Substitutions in a minibinder against an outer-membrane lipoprotein carrier protein

The target is the outer-membrane lipoprotein carrier protein from a Gammaproteobacteria bacterium.

Target sequence: MSAQDKKMKTNPLKNDRYHLWYILLALCQLIPIASANDTLKTFIERVDTYQAEFSQVVINPSGEVIERAKGRFLLARPGRFRWDYTLPYQQQIIADGEKIWFYDVDLEQVTVRTQRGVLSHSPAALLAGGQFVASDYTIEQSRDDKNDVFITLWPQYDDATFQSIALVFSADNLIEMAMVDNFDQKTVLTFTDIVENRPLSEEMFRFAVQPGIDVIGDNSGG

Starting binder sequence: DERLERALRYVFSISQQLKYFPDLFAGDPDDPDDVKLLQKIRSMILNANYEYEKAGGRDEEIRRRLLRLADEFSEIERKIERRREERERRRR

Co-folded model of the target and the binder:
Amino acid sequence: MSAQDKKMKTNPLKNDRYHLWYILLALCQLIPIASANDTLKTFIERVDTYQAEFSQVVINPSGEVIERAKGRFLLARPGRFRWDYTLPYQQQIIADGEKIWFYDVDLEQVTVRTQRGVLSHSPAALLAGGQFVASDYTIEQSRDDKNDVFITLWPQYDDATFQSIALVFSADNLIEMAMVDNFDQKTVLTFTDIVENRPLSEEMFRFAVQPGIDVIGDNSGG
Amino acid sequence: DERLERALRYVFSISQQLKYFPDLFAGDPDDPDDVKLLQKIRSMILNANYEYEKAGGRDEEIRRRLLRLADEFSEIERKIERRREERERRRR
Repeated sequence: MSAQDKKMKTNPLKNDRYHLWYILLALCQLIPIASANDTLKTFIERVDTYQAEFSQVVINPSGEVIERAKGRFLLARPGRFRWDYTLPYQQQIIADGEKIWFYDVDLEQVTVRTQRGVLSHSPAALLAGGQFVASDYTIEQSRDDKNDVFITLWPQYDDATFQSIALVFSADNLIEMAMVDNFDQKTVLTFTDIVENRPLSEEMFRFAVQPGIDVIGDNSGG
Repeated sequence: DERLERALRYVFSISQQLKYFPDLFAGDPDDPDDVKLLQKIRSMILNANYEYEKAGGRDEEIRRRLLRLADEFSEIERKIERRREERERRRR
């Protein structure tokens, strides 16, 4: 039972606000680019596997950080990925190419969905390359004076559940993904210790249901 | 407090599903599996509220997060109902 007393005095939160503001500002510095897809398309085509540690920050509309999380992200094309949240709570999100499993370790609960229905207009589709349809987005790309590439995607379809997705590439490595939902809440993922194109075992993307776990959702072959 | 932590675990879990997989709720409103998934998310929100109330219901930050989740989920349910009504009109 740790006290939540200390530790939050080291405040990287101002940097998180500047990162988001900086991403939005980059949209206003457009140099007409024939294809905003070049960096993102190249990433999707070049990277068959991706592994990274990540930190995640959730920022409310008033600019306050309301959640911090850490974990590890693994991706193997086509359509397989794994998000292992380790702090503050253990959660596994595993896409095995057919289904997506949401396992809440501490709650002993599993939800499962057919992967195609979940990935078609999801932020995860950008990373997995599955059913991402570039024509469903306005895509803007810019470059700063450090040659970091900023890509923002604005949904162009009705009923979108988010306002925008932003990606940051440094030396062609995906180092940040940010999302703004329809309630102006922001989620920022920062990737470190990045390893690309190292072979990954199929077993890393399989979910095995343990006894006593409540499983709800599309567990049939869909 | 164990109950308060459990409420936060539900909030964390639901938030990840909604933020990264917003199409989770874009399924077929007549598909029993899609309906069960929505019922599961609703149940998780109710469980989070239950744990929060049993913990005393005094943490205003957690209360705001729970209200935000309930509002967000209600908007998703309204969108699904509009799609069901539109589908019904097209079948006529």

All structures and binding effects described here are computed, and only experiments could confirm them.

Round 1. D33→E, in the binder's second helix, scores about level with the starting design. The aspartate lies near the like charge of target D218, while the longer glutamate reaches target G217, D218 and N219 and hydrogen-bonds to the D218 backbone. The negative charge remains, which may offset the added contact. The starting design stays as the template, the best design so far and the base for further substitutions.

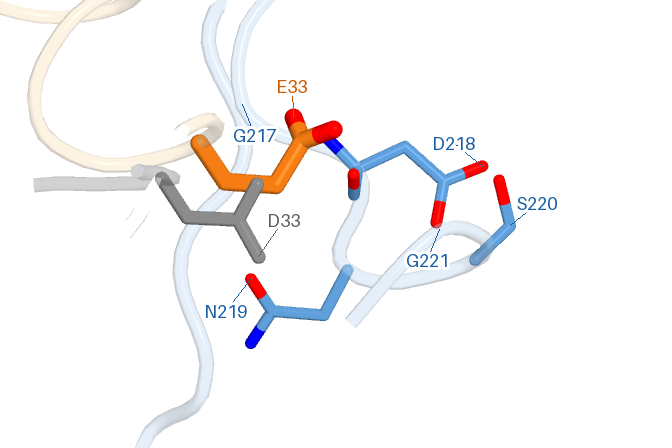
D33→E beside target G217, D218 and N219, with the old side chain gray, the new one orange and target residues blue. The close-ups each come from a single predicted structure, whose polar contacts are dashed; the discussion ignores those that don't recur across predictions.

Round 2. L37→H, also in the second helix, is predicted to boost binding. Leucine rests against target T111 and R113, which histidine only grazes. Elsewhere, binder S13 gains a hydrogen bond to target Q91, binder D23 gains one to the backbone of target S120, and binder Q16 leaves Q91. The contacts at position 37 do not explain the gain, which may be indirect. H37 joins the template.

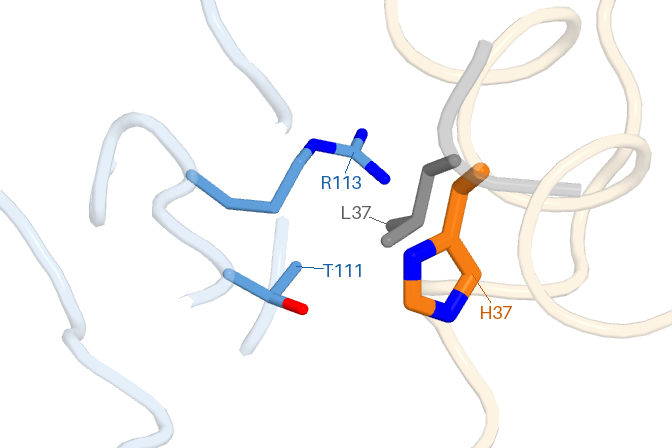
L37→H with target T111 and R113.

Round 3. K36→R, in the second helix, leaves predicted binding essentially unchanged. Lysine brushes target G217, whereas arginine lies against target I216, and binder D23 stops packing against target H121. The swap keeps a long, positive side chain and seems to trade only minor contacts. The template retains K36.

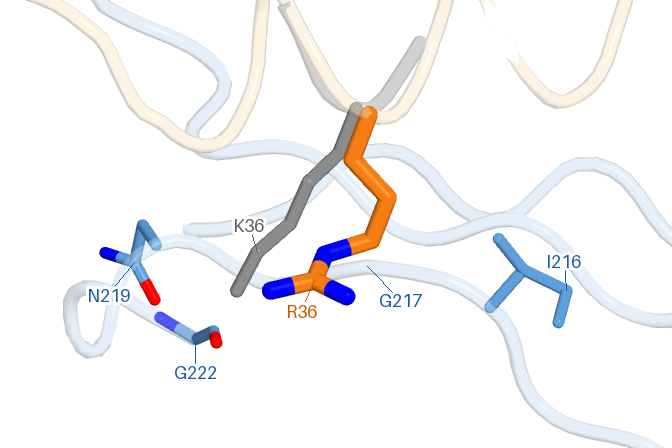
K36→R near target I216 and G217.

Round 4. D23→V, in the loop after the binder's first helix, comes out behind in the prediction. Aspartate hydrogen-bonds to target S122 and to the backbone of target S120 and H121. Valine's side chain cannot form such bonds and settles against target F102 and R113 instead. This target loop probably needs a polar partner, and D23 stays.

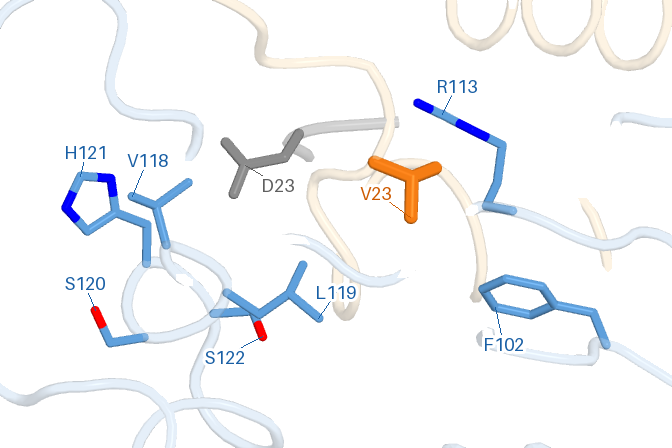
D23→V among target F102, R113, S120, H121 and S122.

Round 5. Y20→L, H37→E and R83→E, in the first, second and third helices respectively, together score below the template. Tyrosine hydrogen-bonds to target Q56, touches target W83, M179 and L189, and makes a backbone bond with target A124; leucine keeps only W83. Binder E37 leans on target R113, and position 83 loses its salt bridge to target D159. The cost cannot be assigned to any one substitution, and none is kept.

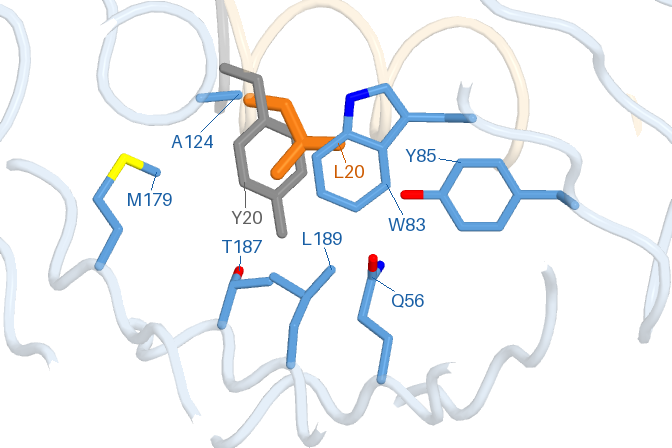
Y20→L with target Q56, W83, A124, M179 and L189.

Round 6. R83→N, alone in the third helix, makes no appreciable difference to the prediction. The neutral, shorter asparagine gives up the salt bridge to target D159 and finds no lasting partner. That bridge therefore seems to contribute little, as is common for charge pairs exposed to water. The template is unchanged.

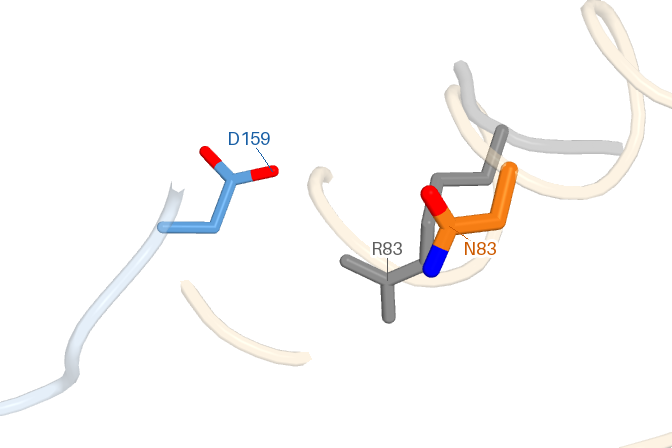
R83→N near target D159.

Round 7. Combining Y20→L, H37→E and R83→A is predicted to diminish binding. Binder L20 meets target W83, Y85 and M179 but lacks the hydrogen bonds of Y20. Binder E37 forms a salt bridge with target R113, while alanine loses the one to target D159. Given round 6, positions 20 and 37 are the likelier sources of the loss. An attractive new charge pair does not rescue this set, and it is dropped.

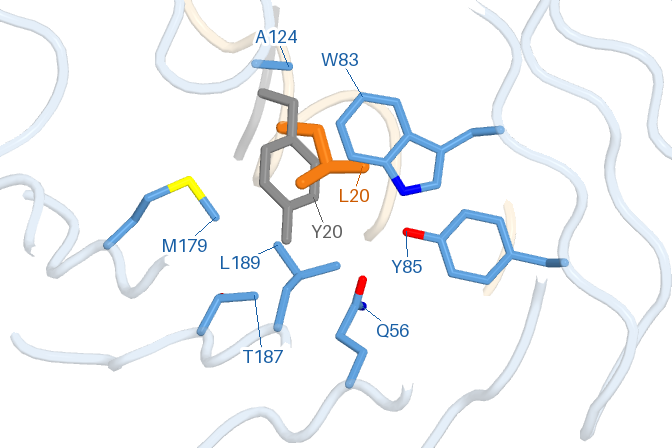
Y20→L beside target Q56, W83, Y85 and M179.

Round 8. With Y20→L, H37→R and R83→A, the design scores below the template. Leucine contacts target W83 and Y85, and alanine has no stable partner. Binder R37 brings its positive charge next to target R113, a plausible source of repulsion, and binder D23 loses its bonds to the backbone of target S120 and H121. Both charges at position 37 have now appeared in losing sets, but always with L20, so their effects remain entangled. The template stands.

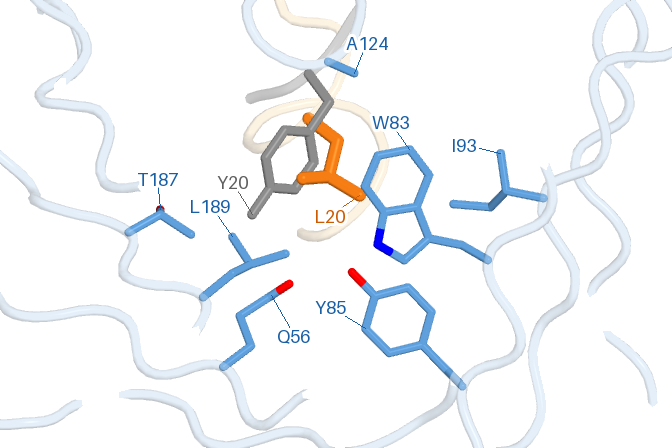
Y20→L with target Q56, W83, Y85 and I93.

Round 9. Y10→R in the first helix, L24→Q in the loop and D34→W in the second helix come out far behind in the prediction. Arginine only skims target L107, where tyrosine sits snugly. Glutamine abandons leucine's contacts with target F102, R113 and V118 for target R116 and the T114 backbone. Tryptophan forfeits aspartate's salt bridge to target R113 without a steady replacement, and the binder shifts on the target. Losing hydrophobic and charged anchors together probably explains the large drop, and the set is discarded.

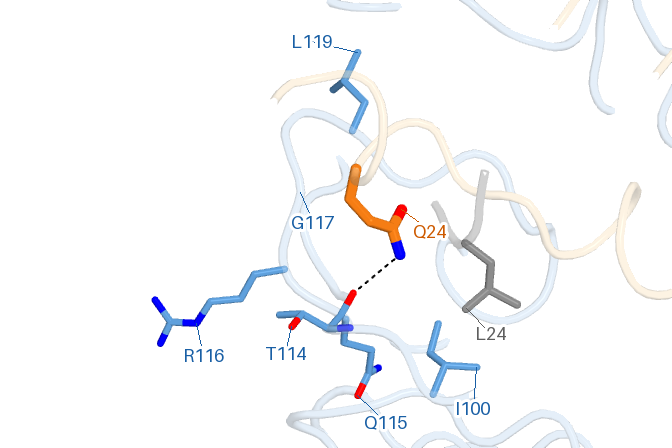
L24→Q near target T114 and R116, with the old binder laid onto the new pose.

Round 10. Q17→H, K19→R and Y20→L, all in the first helix, score above the template. Histidine keeps glutamine's contact with target F102 and adds target T111. Lysine touches target M179 and T187, whereas arginine spans target V58, Q185 and T187 and forms a salt bridge with target D181. Leucine again rests on target W83 and Y85, and binder S15 and Q16 gain hydrogen bonds to target E67. Arginine's reach may help, although no substitution is isolated here. L20 evidently can belong to a favorable combination, and all three enter the template.

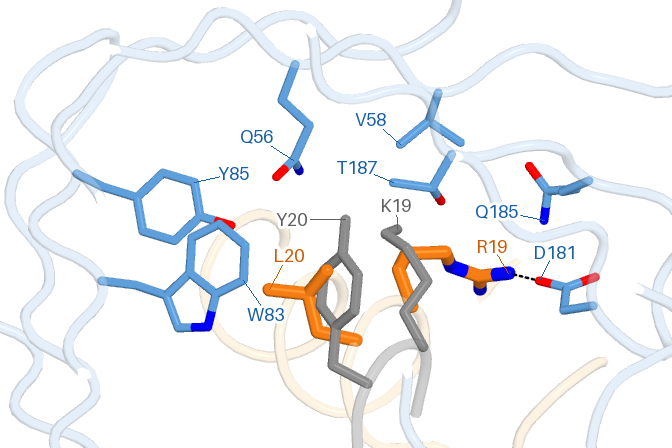
Y20→L and K19→R with target V58, W83, Y85, D181, Q185 and T187.

Round 11. E5→V in the first helix, with E61→D and I76→A in the third, is predicted to diminish binding. Valine cannot keep glutamate's hydrogen bond to target Y89, and alanine falls short of target F183, which isoleucine reaches. Position 61 has no lasting target contact in either form, so the losses at positions 5 and 76 are the likelier causes. Nothing is carried forward.

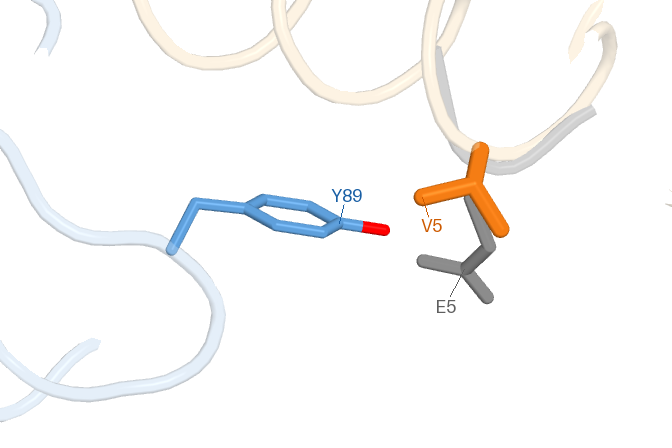
E5→V beside target Y89.

Round 12. I14→T and L20→F in the first helix, plus the reversion H37→L, come out behind in the prediction. Neither residue at position 14 engages the target steadily. Phenylalanine retains target W83 and Y85 and adds target I93. Binder L37 touches target T111 and R113 but lacks the hydrogen bond to R113 that H37 makes in the current template. Binder S13 also loses its bond to target Q91. This agrees with round 2, though the other substitutions may contribute, and the template holds.

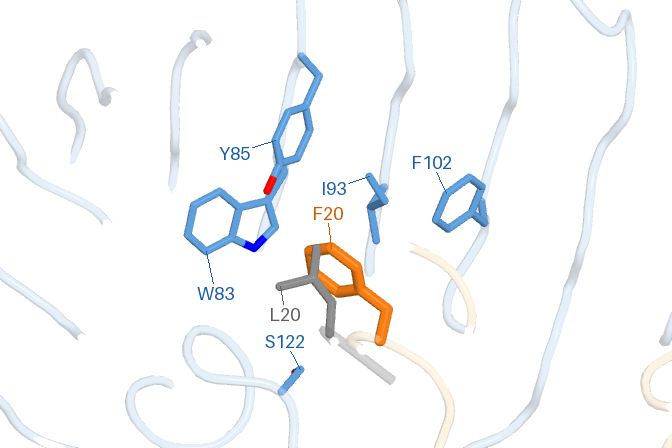
L20→F among target W83, Y85 and I93, with the old binder laid onto the new pose.

Round 13. A design carrying H17→Q, L20→F and K36→R scores below the template. Glutamine keeps target F102 but loses target T111. Phenylalanine contacts target Q56, W83 and L189, and its backbone bonds to target S122 and A124, yet binder R19 exchanges its salt bridge to target D181 for one to target E67. Binder R36, neutral in round 3, hardly reaches target D218. The changes at positions 17 and 20 probably matter more, and the set is rejected.

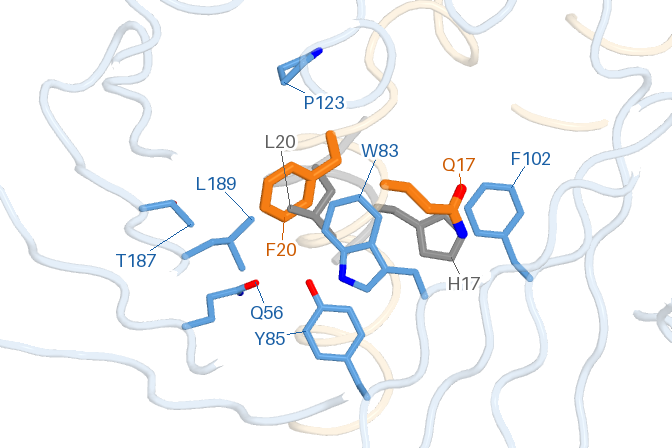
L20→F and H17→Q with target Q56, W83, F102 and L189.

Round 14. E5→H and L8→A in the first helix, with E61→L in the third, come out about even in the prediction. Histidine loses the hydrogen bond to target Y89, while alanine still touches that ring as leucine does. Position 61 remains without a steady partner. The E5 bond thus appears dispensable, which points tentatively to I76→A as the liability in round 11. The template is retained.

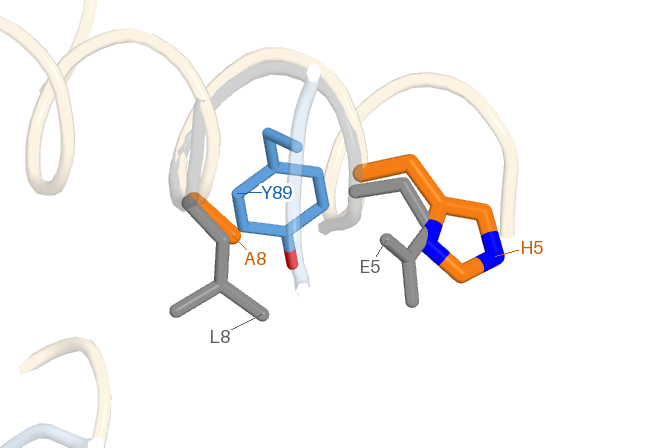
L8→A and E5→H next to target Y89.

Round 15. P22→A, in the binder's loop, is predicted to diminish binding. Proline contacts target T161 and M179, and alanine keeps only T161. Nearby, binder R19 trades target D181 for target E67 and leaves target T187, while binder L20 loses target W83. The rigid proline ring may both supply nonpolar surface and hold its neighbors in place. P22 stays.

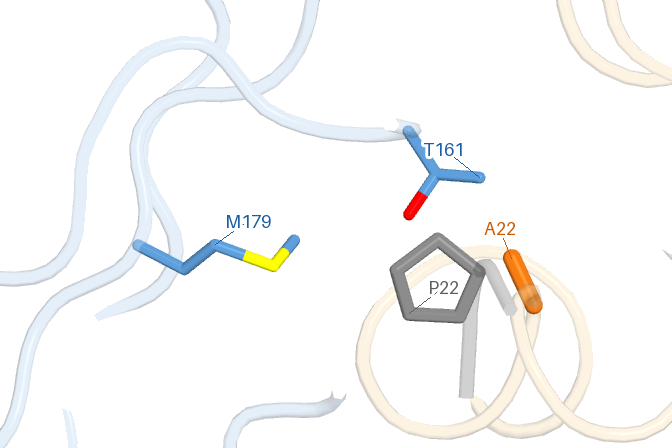
P22→A with target T161 and M179.

The best design overall is the template from round 10, which carries Q17→H, K19→R, Y20→L and L37→H. It scores far above the starting design, and its interface is predicted with confidence.

Final binder sequence: DERLERALRYVFSISQHLRLFPDLFAGDPDDPDDVKHLQKIRSMILNANYEYEKAGGRDEEIRRRLLRLADEFSEIERKIERRREERERRRR

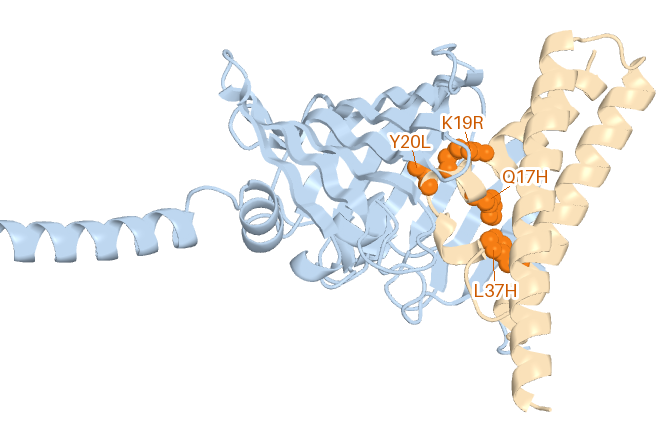
The final complex, with the target pale blue, the binder pale orange and side chains that differ from the start as orange spheres.

The predictions favor an interface carried by the binder's first helix and the loop that follows it. In the best model, hydrophobic side chains meet the target's aromatic residues: binder F12 lies against target Y85 and Y89, binder L20 against target W83 and Y85, and binder F21 and L24 against target F102. Polar binder residues S13, S15 and Q16 supply hydrogen bonds alongside them. Binder H17, R19 and L20 are favored as a group, with the arginine reaching target D181.

Single substitutions give the clearest guidance. They favor a rigid proline at binder position 22, a hydrogen-bonding aspartate at 23 and histidine over leucine at 37, beside target R113. Combined substitutions suggest, less firmly, keeping an aromatic residue at binder position 10, a hydrophobic one at 24, an acid at 34 for target R113 and a bulky nonpolar one at 76 for target F183. Binder positions 33, 36 and 83 tolerate the single changes tried, and 5, 8 and 61 tolerate one joint change.

Above all, the predictions discourage stripping the contacts at binder positions 10, 24 and 34 together. A charge at 37 and phenylalanine at 20 also warrant caution, although both appear only alongside other substitutions.